The target was an ABM domain-containing protein.

Target sequence: MFVRTTYATGDPAKLDQAVQALTGEGREQLTKEPGYRGAGLFVDREVGKLLTGTWWQDEEALRASADRMGELRARVLSGFAATMTVDNWEAAVVSRPESVGEDARFRLTRLEFAPTDADALVDAFENGVLPKLRTMRGFLGGTLFLDRTAGRGTVGAVYADRDSLAASRGPVAGVRGEAASKARATVRSVEEFEVVMIDARPPS

Starting nanobody, numbered sequentially along the chain: QVQLQESGGGLVQAGGSLRLSCAVSGITSPIKLAYWYRQAPGKQRELVAIIASKGTANYADSAKGRFTISRDNTKNTVYLQMDNLKPEDTAVYYCNADIDFWPYWGQGTQVTVSS

This is the structural model for those sequences.
Amino acid sequence: MFVRTTYATGDPAKLDQAVQALTGEGREQLTKEPGYRGAGLFVDREVGKLLTGTWWQDEEALRASADRMGELRARVLSGFAATMTVDNWEAAVVSRPESVGEDARFRLTRLEFAPTDADALVDAFENGVLPKLRTMRGFLGGTLFLDRTAGRGTVGAVYADRDSLAASRGPVAGVRGEAASKARATVRSVEEFEVVMIDARPPS
Amino acid sequence: QVQLQESGGGLVQAGGSLRLSCAVSGITSPIKLAYWYRQAPGKQRELVAIIASKGTANYADSAKGRFTISRDNTKNTVYLQMDNLKPEDTAVYYCNADIDFWPYWGQGTQVTVSS
Repeated sequence: MFVRTTYATGDPAKLDQAVQALTGEGREQLTKEPGYRGAGLFVDREVGKLLTGTWWQDEEALRASADRMGELRARVLSGFAATMTVDNWEAAVVSRPESVGEDARFRLTRLEFAPTDADALVDAFENGVLPKLRTMRGFLGGTLFLDRTAGRGTVGAVYADRDSLAASRGPVAGVRGEAASKARATVRSVEEFEVVMIDARPPS
Repeated sequence: QVQLQESGGGLVQAGGSLRLSCAVSGITSPIKLAYWYRQAPGKQRELVAIIASKGTANYADSAKGRFTISRDNTKNTVYLQMDNLKPEDTAVYYCNADIDFWPYWGQGTQVTVSS
């Protein structure tokens, strides 16, 4: 499974219009795309940050949607976004959230690693990090996305509410540091968001 | 279709043991993470144990030292060995597994521990 992410920053006062367009007309157009498998929308309303993720059945579906999704993105985000970064990922490890309430929170961790260390990173996350996160109160699900050629990755983690996210910061920092050291990965950033929407389609 | 079927539940006296099994059928992809959850009457469902595809296990505090999760990838079966059972362990126990990027649940099996 493959993912496209859009990370945008802009005027916080214009964020809600972008959110409404993404969850309305944007979602309607997106759900009609061949090979579409799901989406997520995450925001920081204080800073004016927006992160989207779109899930695609395979790499062909990801690439085939690129032009139409690019046009949609430009139309919907032009009034908000001062900066925008679009990335394509392989979904290397997925533990989908069971149920996401209106108070859900999200943590994004960005990683860099030598491309030859990609399998060690996958192993450390799937067999070490993710099982430990699952024992934490309010943890709902998590993902590891990779760009194996560029040696870049992201970890996404969903929590039930603000308190669960806050309580996890210390223990997760320890788990993250040990796992990154073992996999020879560098942590580049850690950011936290409010969850606006997570949609998913089951396998047919 | 993917199906998870729990078995091995029942009534046991405090201090006793039970072994739960979760047989997974109808899959074309391997089981990734697998889990045991439990839900006591009037309480929220809680994680008991988790096992990764390579066999690394993690446990909730309430299960540590008493319960052992294991898996047999050739039989697509996940196990929970429960020792030194206490009345507080009385619950419906659910198997859960991540298969082809999707979580699947069993129907549950009742475990009742009498004093």

All structures and binding effects described here came from prediction, with none measured in the laboratory.

## Trial 1: Ser53→Pro

The nanobody's Ser53, in CDR2, only grazed Glu126 and Asn127 on a target helix. With proline there, it was predicted to be a better binder than the starting design, and became the current lead. The ring rested against the target's Glu126, and may also have stiffened the loop in a useful shape.

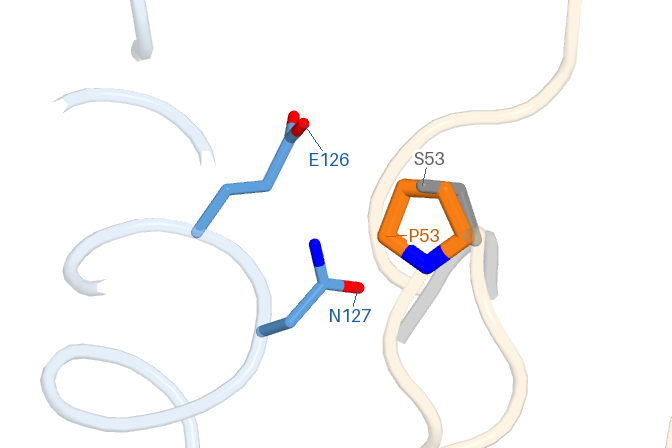
Ser53→Pro beside the target's Glu126 and Asn127, with the old side chain gray, the new one orange and target residues blue. The close-ups each come from a single predicted structure, whose polar contacts are dashed; a bond that most other predictions lack is treated as absent in the text.

## Trial 2: Asn58→Gly

Asn58, also in CDR2, lay against the target's Pro131 and Lys132. Changing it to glycine made the nanobody bind worse in the model, so Asn58 stayed. Glycine merely brushed the target's Pro131 and Thr135, and the binder's Trp105 lost a hydrogen bond to target Glu98. In this background, nothing seemed to make up for the missing side chain.

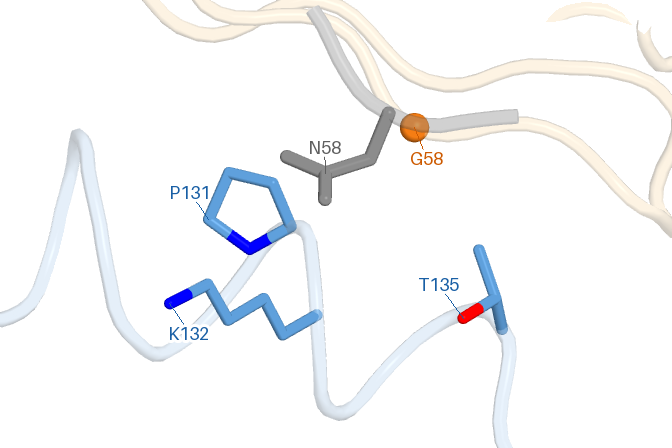
Asn58→Gly with the target's Pro131, Lys132 and Thr135.

## Trial 3: Ile50→Val and Pro53→Trp

In CDR2, Ile50 touched the target's Pro131 and Arg134, and Pro53 its Glu126. The double variant's affinity was estimated to be lower than the current lead's, and it was dropped. Valine no longer reached the target's Arg134, while tryptophan left Glu126 and only skimmed Asn127. Either loss could have outweighed a new hydrogen bond from binder Asp98 to target Ser95.

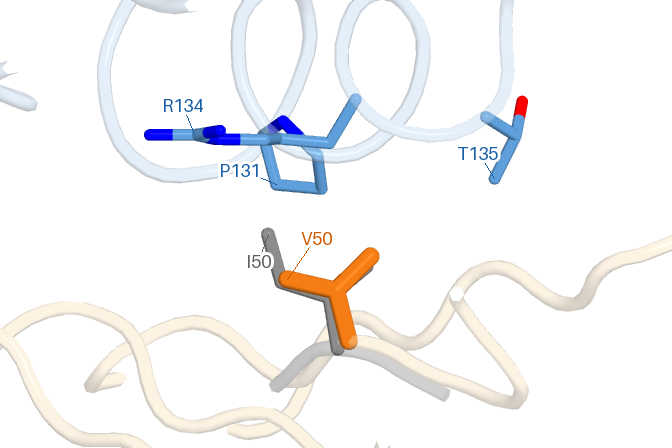
Ile50→Val with the target's Pro131, Arg134 and Thr135.

## Trial 4: Phe101→Ile

Phe101, in CDR3, sat against the target's Met1, Ala91 and Val94, and its backbone hydrogen-bonded to Arg96. In silico, affinity declined sharply with isoleucine, which was not kept. The model could not place this variant reliably. Isoleucine is just as greasy, so the site probably wanted the flat face of a ring.

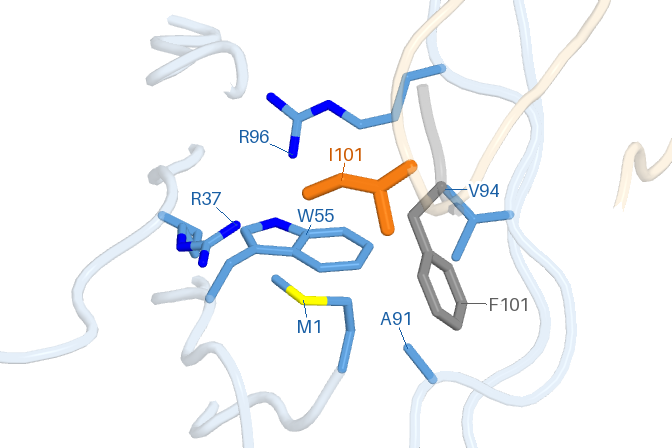
Phe101→Ile with the target's Met1, Ala91, Val94 and Arg96.

## Trial 5: Leu33→Phe and Asn58→Gly

Leu33, in CDR1, touched the target's Leu130 and Pro131, and Asn58 its Pro131 and Lys132. Predicted binding went up, and both mutations entered the current lead.

Phe33 bridged Val93 and Val94 on a target strand and Glu126 and Leu130 on the helix, while Gly58 again made little contact. The binder's Tyr37 gained a hydrogen bond to target Arg134, its Tyr59 backbone gained one to Thr135, and its Thr56 reached Pro131. Binder Trp102 and Pro103 left target Arg96, and Lys54 loosened against target Asp123. Since Asn58→Gly alone had been unfavorable, the gain pointed to the larger ring at 33 filling the space between strand and helix.

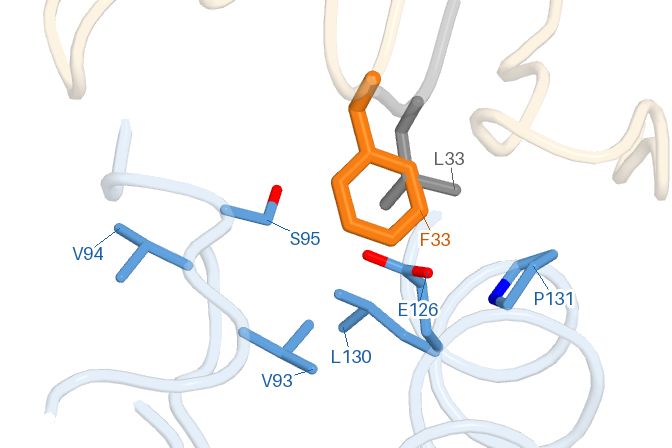
Leu33→Phe with the target's Val93, Val94, Glu126 and Leu130.

## Trial 6: Ile50→Met

Ile50 now leaned on the target's Arg134. The methionine variant was predicted to be a far worse binder than the current lead, and was set aside. No dependable complex emerged, so I could only infer that a long, flexible chain fitted against the helix less well than compact, branched isoleucine.

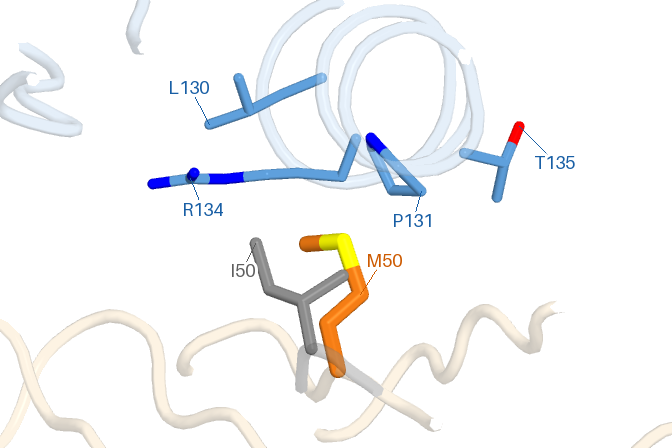
Ile50→Met with the target's Leu130, Pro131, Arg134 and Thr135.

## Trial 7: Lys54→Phe and Tyr59→Arg

In CDR2, Lys54 formed a salt bridge with the target's Asp123 and touched Asn127, while the Tyr59 backbone hydrogen-bonded to target Thr135. Together the mutations made the nanobody bind much worse in the model, and neither was kept. Its placement became uncertain. Phenylalanine cannot form the salt bridge, but arginine at 59 may have shared the blame.

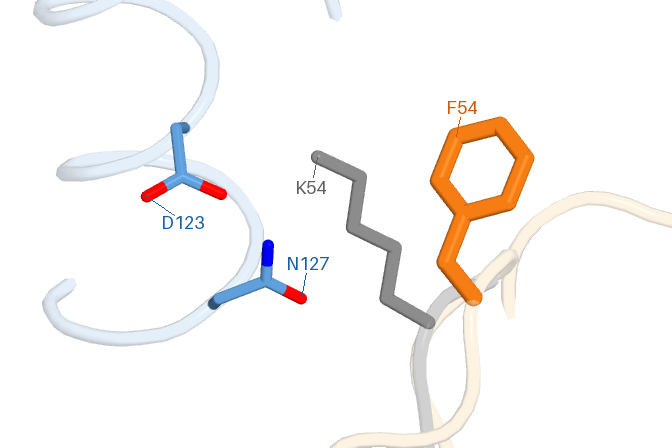
Lys54→Phe with the target's Asp123 and Asn127.

## Trial 8: Pro53→Phe and Asp100→Asn

Pro53 rested on the target's Glu126. Asp100, in CDR3, touched target Pro203 and hydrogen-bonded through its backbone to Arg37. Affinity was estimated to be lower than the current lead's, so both residues stayed. Phe53 found no lasting contact, and Asn100 lost the bond to target Arg37 and only grazed Pro203. Either change could account for the decline.

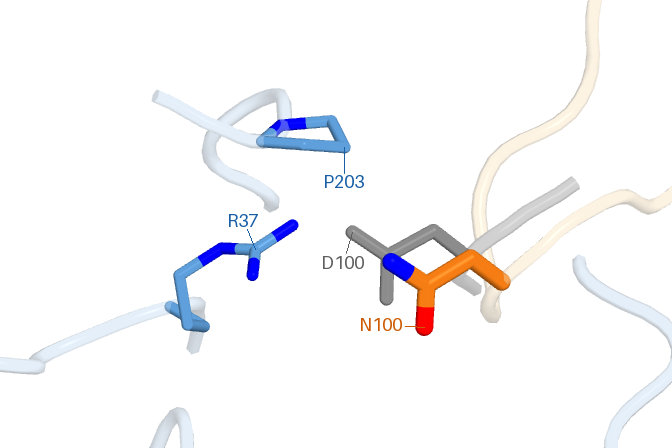
Asp100→Asn with the target's Arg37 and Pro203.

## Trial 9: Asp100→Phe

This trial changed only Asp100, the neighbor of the target's Arg37 and Pro203. In silico, affinity fell far below the current lead's, and the mutation was discarded. The model gave no trustworthy arrangement. Although the hydrogen bond had used the backbone, a small acidic side chain may have suited the nearby arginine or held CDR3 in shape.

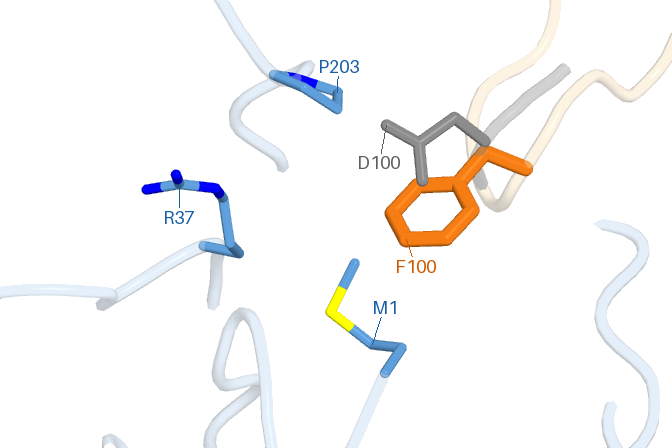
Asp100→Phe with the target's Met1, Arg37 and Pro203.

## Trial 10: Trp102→Met

Trp102, in CDR3, lay along the target's Ala200, Arg201, Pro202 and Pro203. Predicted binding went down steeply with methionine, so tryptophan remained. The variant could not be positioned with confidence. Prolines stack well on aromatic rings, and a slender methionine probably could not replace that broad surface.

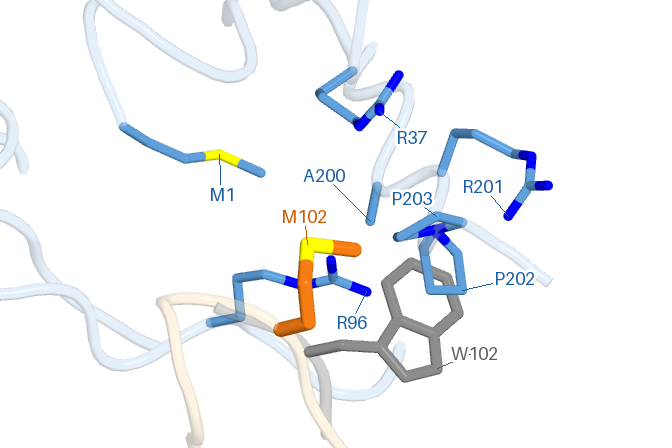
Trp102→Met with the target's Ala200, Arg201, Pro202 and Pro203.

## Trial 11: Tyr35→Thr

Tyr35, in CDR1, hydrogen-bonded to the target's Ser95 and leaned on Arg134. The threonine variant was modelled as a much worse binder than the current lead, and was dropped. Threonine lost the bond to target Ser95 and scarcely reached Arg134. The binder's Tyr59 also lost its bond to target Thr135, though Pro103 regained target Arg96. A hydroxyl apparently needed tyrosine's reach to be useful here.

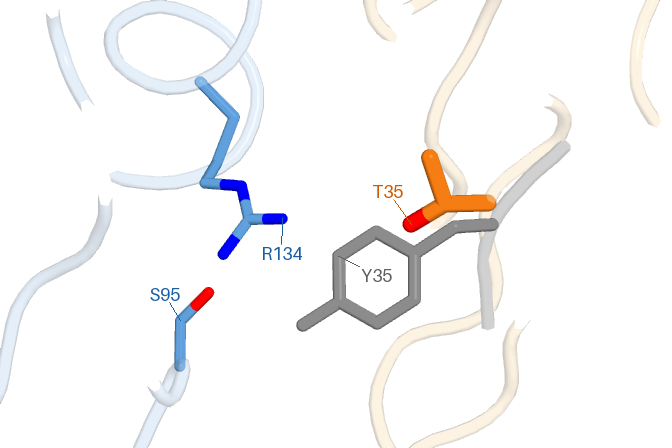
Tyr35→Thr with the target's Ser95 and Arg134.

## Trial 12: Phe33→Leu and Gly58→Ala

Phe33 spanned the target's Val93, Val94, Glu126 and Leu130, whereas Gly58 just brushed Pro131 and Thr135. The pair made the nanobody bind worse in the prediction, and was not carried forward. Leucine held only the target's Leu130, and alanine touched Pro131. The contacts gained by binder Tyr37, Thr56 and Tyr59 in trial 5 vanished, while Trp102 and Pro103 returned to target Arg96. This fitted the idea that the ring at 33 influenced how the whole nanobody sat.

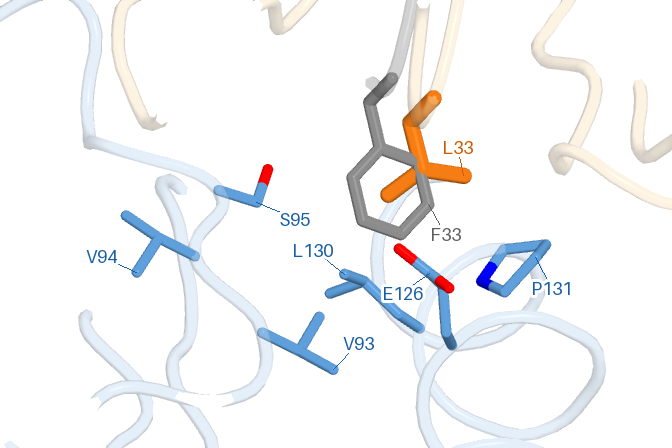
Phe33→Leu with the target's Val93, Val94, Glu126 and Leu130.

## Trial 13: Asp100→Arg

This mutation reversed the charge of Asp100, which sat by the target's Arg37 and Pro203. Affinity was estimated to be far lower than the current lead's, and aspartate stayed. No reliable binding mode was found. Repulsion from target Arg37 was plausible, but neutral phenylalanine had also fared badly, so added bulk or the loss of aspartate itself may have mattered.

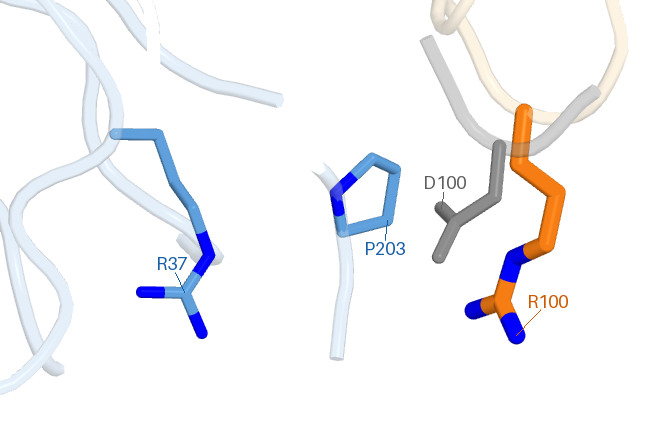
Asp100→Arg with the target's Arg37 and Pro203.

## Trial 14: Thr56→Asn and Phe101→Tyr

Thr56, in CDR2, hydrogen-bonded to the backbone of the target's Asn127 and touched Asn127 and Pro131. Phe101 lay against target Met1 and Val94, with its backbone bonded to Arg96. In silico, affinity improved, and this variant became the current lead.

Asn56 kept the interactions with target Asn127 but let go of Pro131. Tyr101 preserved the ring's contacts and added hydrogen bonds to the backbone of target Met1 and Ala91. Those bonds were an attractive explanation, though neither mutation was tried alone.

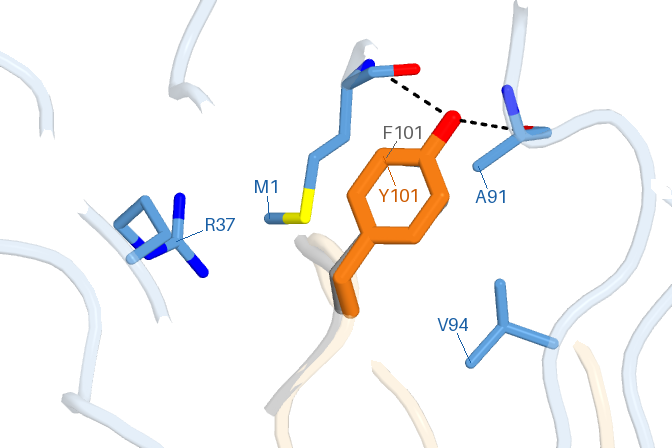
Phe101→Tyr with the target's Met1, Arg37, Ala91 and Val94.

## Trial 15: Pro53→Ser and Asn56→Ser

Pro53 touched the target's Glu126, and Asn56 lay against Asn127, hydrogen-bonded to its backbone. Predicted binding went down substantially, and neither serine was kept. The contacts did not explain this: Ser53 gained a hydrogen bond to target Glu126, and Ser56 retained the Asn127 interactions. Losing proline's rigidity would be consistent with trial 1, but position 56 may also have contributed.

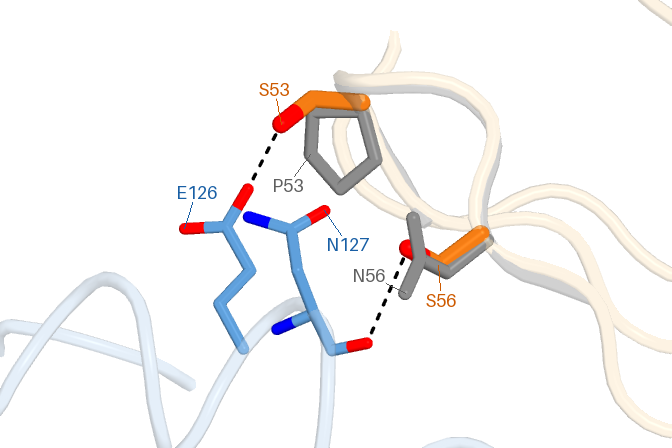
Pro53→Ser and Asn56→Ser with the target's Glu126 and Asn127.

## Trial 16: Tyr101→Arg

Tyr101 rested on the target's Met1 and Val94 and hydrogen-bonded to Met1, Ala91 and Arg96. The arginine variant was predicted to be a far worse binder than the current lead, and was discarded. Its position on the target was unresolved. Like isoleucine, arginine lacked an aromatic ring, and it also brought positive charge near the target's Arg37.

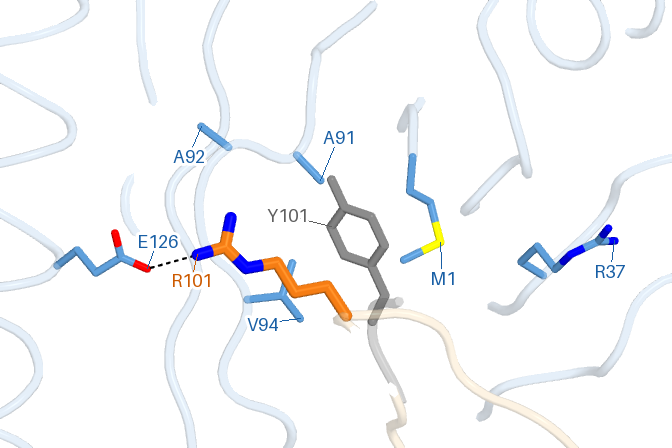
Tyr101→Arg with the target's Met1, Arg37, Ala91 and Val94.

## Trial 17: Phe33→His and Tyr101→Trp

Phe33 now touched the target's Val93, Ser95, Glu126 and Leu130, and Tyr101 held its site by Met1, Ala91 and Val94. These mutations left modelled binding about the same, and the current lead stood.

His33 gave up the strand but stayed on the helix, adding a hydrogen bond to the backbone of target Glu126. Trp101 kept the ring contacts and the bond to target Arg96, without tyrosine's extra bonds. The binder's Tyr37 lost its bond to target Arg134 and Asp100 lost its contacts, while Trp102 regained target Arg96. Other rings therefore seemed tolerable, although opposing effects may have cancelled.

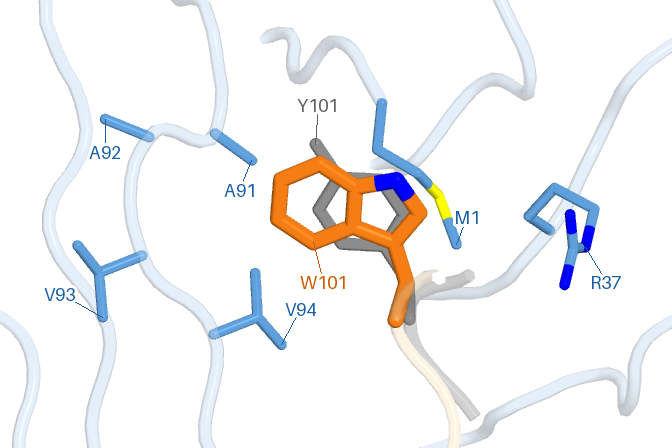
Tyr101→Trp with the target's Met1, Ala91, Val93 and Val94.

## The final design

The best design came from trial 14 and carried Leu33→Phe, Ser53→Pro, Thr56→Asn, Asn58→Gly and Phe101→Tyr. It was predicted to bind far better than the starting nanobody, with a confidently modelled interface.

Final sequence: QVQLQESGGGLVQAGGSLRLSCAVSGITSPIKFAYWYRQAPGKQRELVAIIAPKGNAGYADSAKGRFTISRDNTKNTVYLQMDNLKPEDTAVYYCNADIDYWPYWGQGTQVTVSS

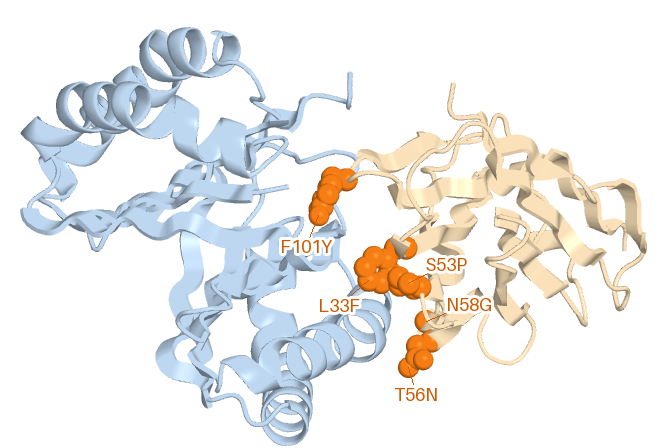
The whole final complex, with the target pale blue, the binder pale orange and side chains that differ from the start as orange spheres.

## What this target wants

The predictions favored aromatic side chains at four binder positions: phenylalanine at 33 between the target's strand and helix, tyrosine at 35 reaching Ser95 and Arg134, a ring such as tyrosine at 101 against Met1 and Val94, and tryptophan at 102 along Ala200 to Pro203.

Along the target helix, they favored the binder's branched Ile50 and rigid Pro53. Lys54 paired with target Asp123 and Asn56 bonded to target Asn127, though neither was varied alone. Gly58 belonged to an improvement only alongside Phe33. Near the target's Arg37, the small, acidic Asp100 was preferred. The framework contacts, including binder Tyr37 to target Arg134 and Arg45 to target Glu98, were never tested by mutation.

The predictions argued against non-aromatic replacements at 33, 35, 101 and 102, methionine at 50, and bulky or positive residues at 100. Large rings at 53 also appeared only in variants predicted to bind less well.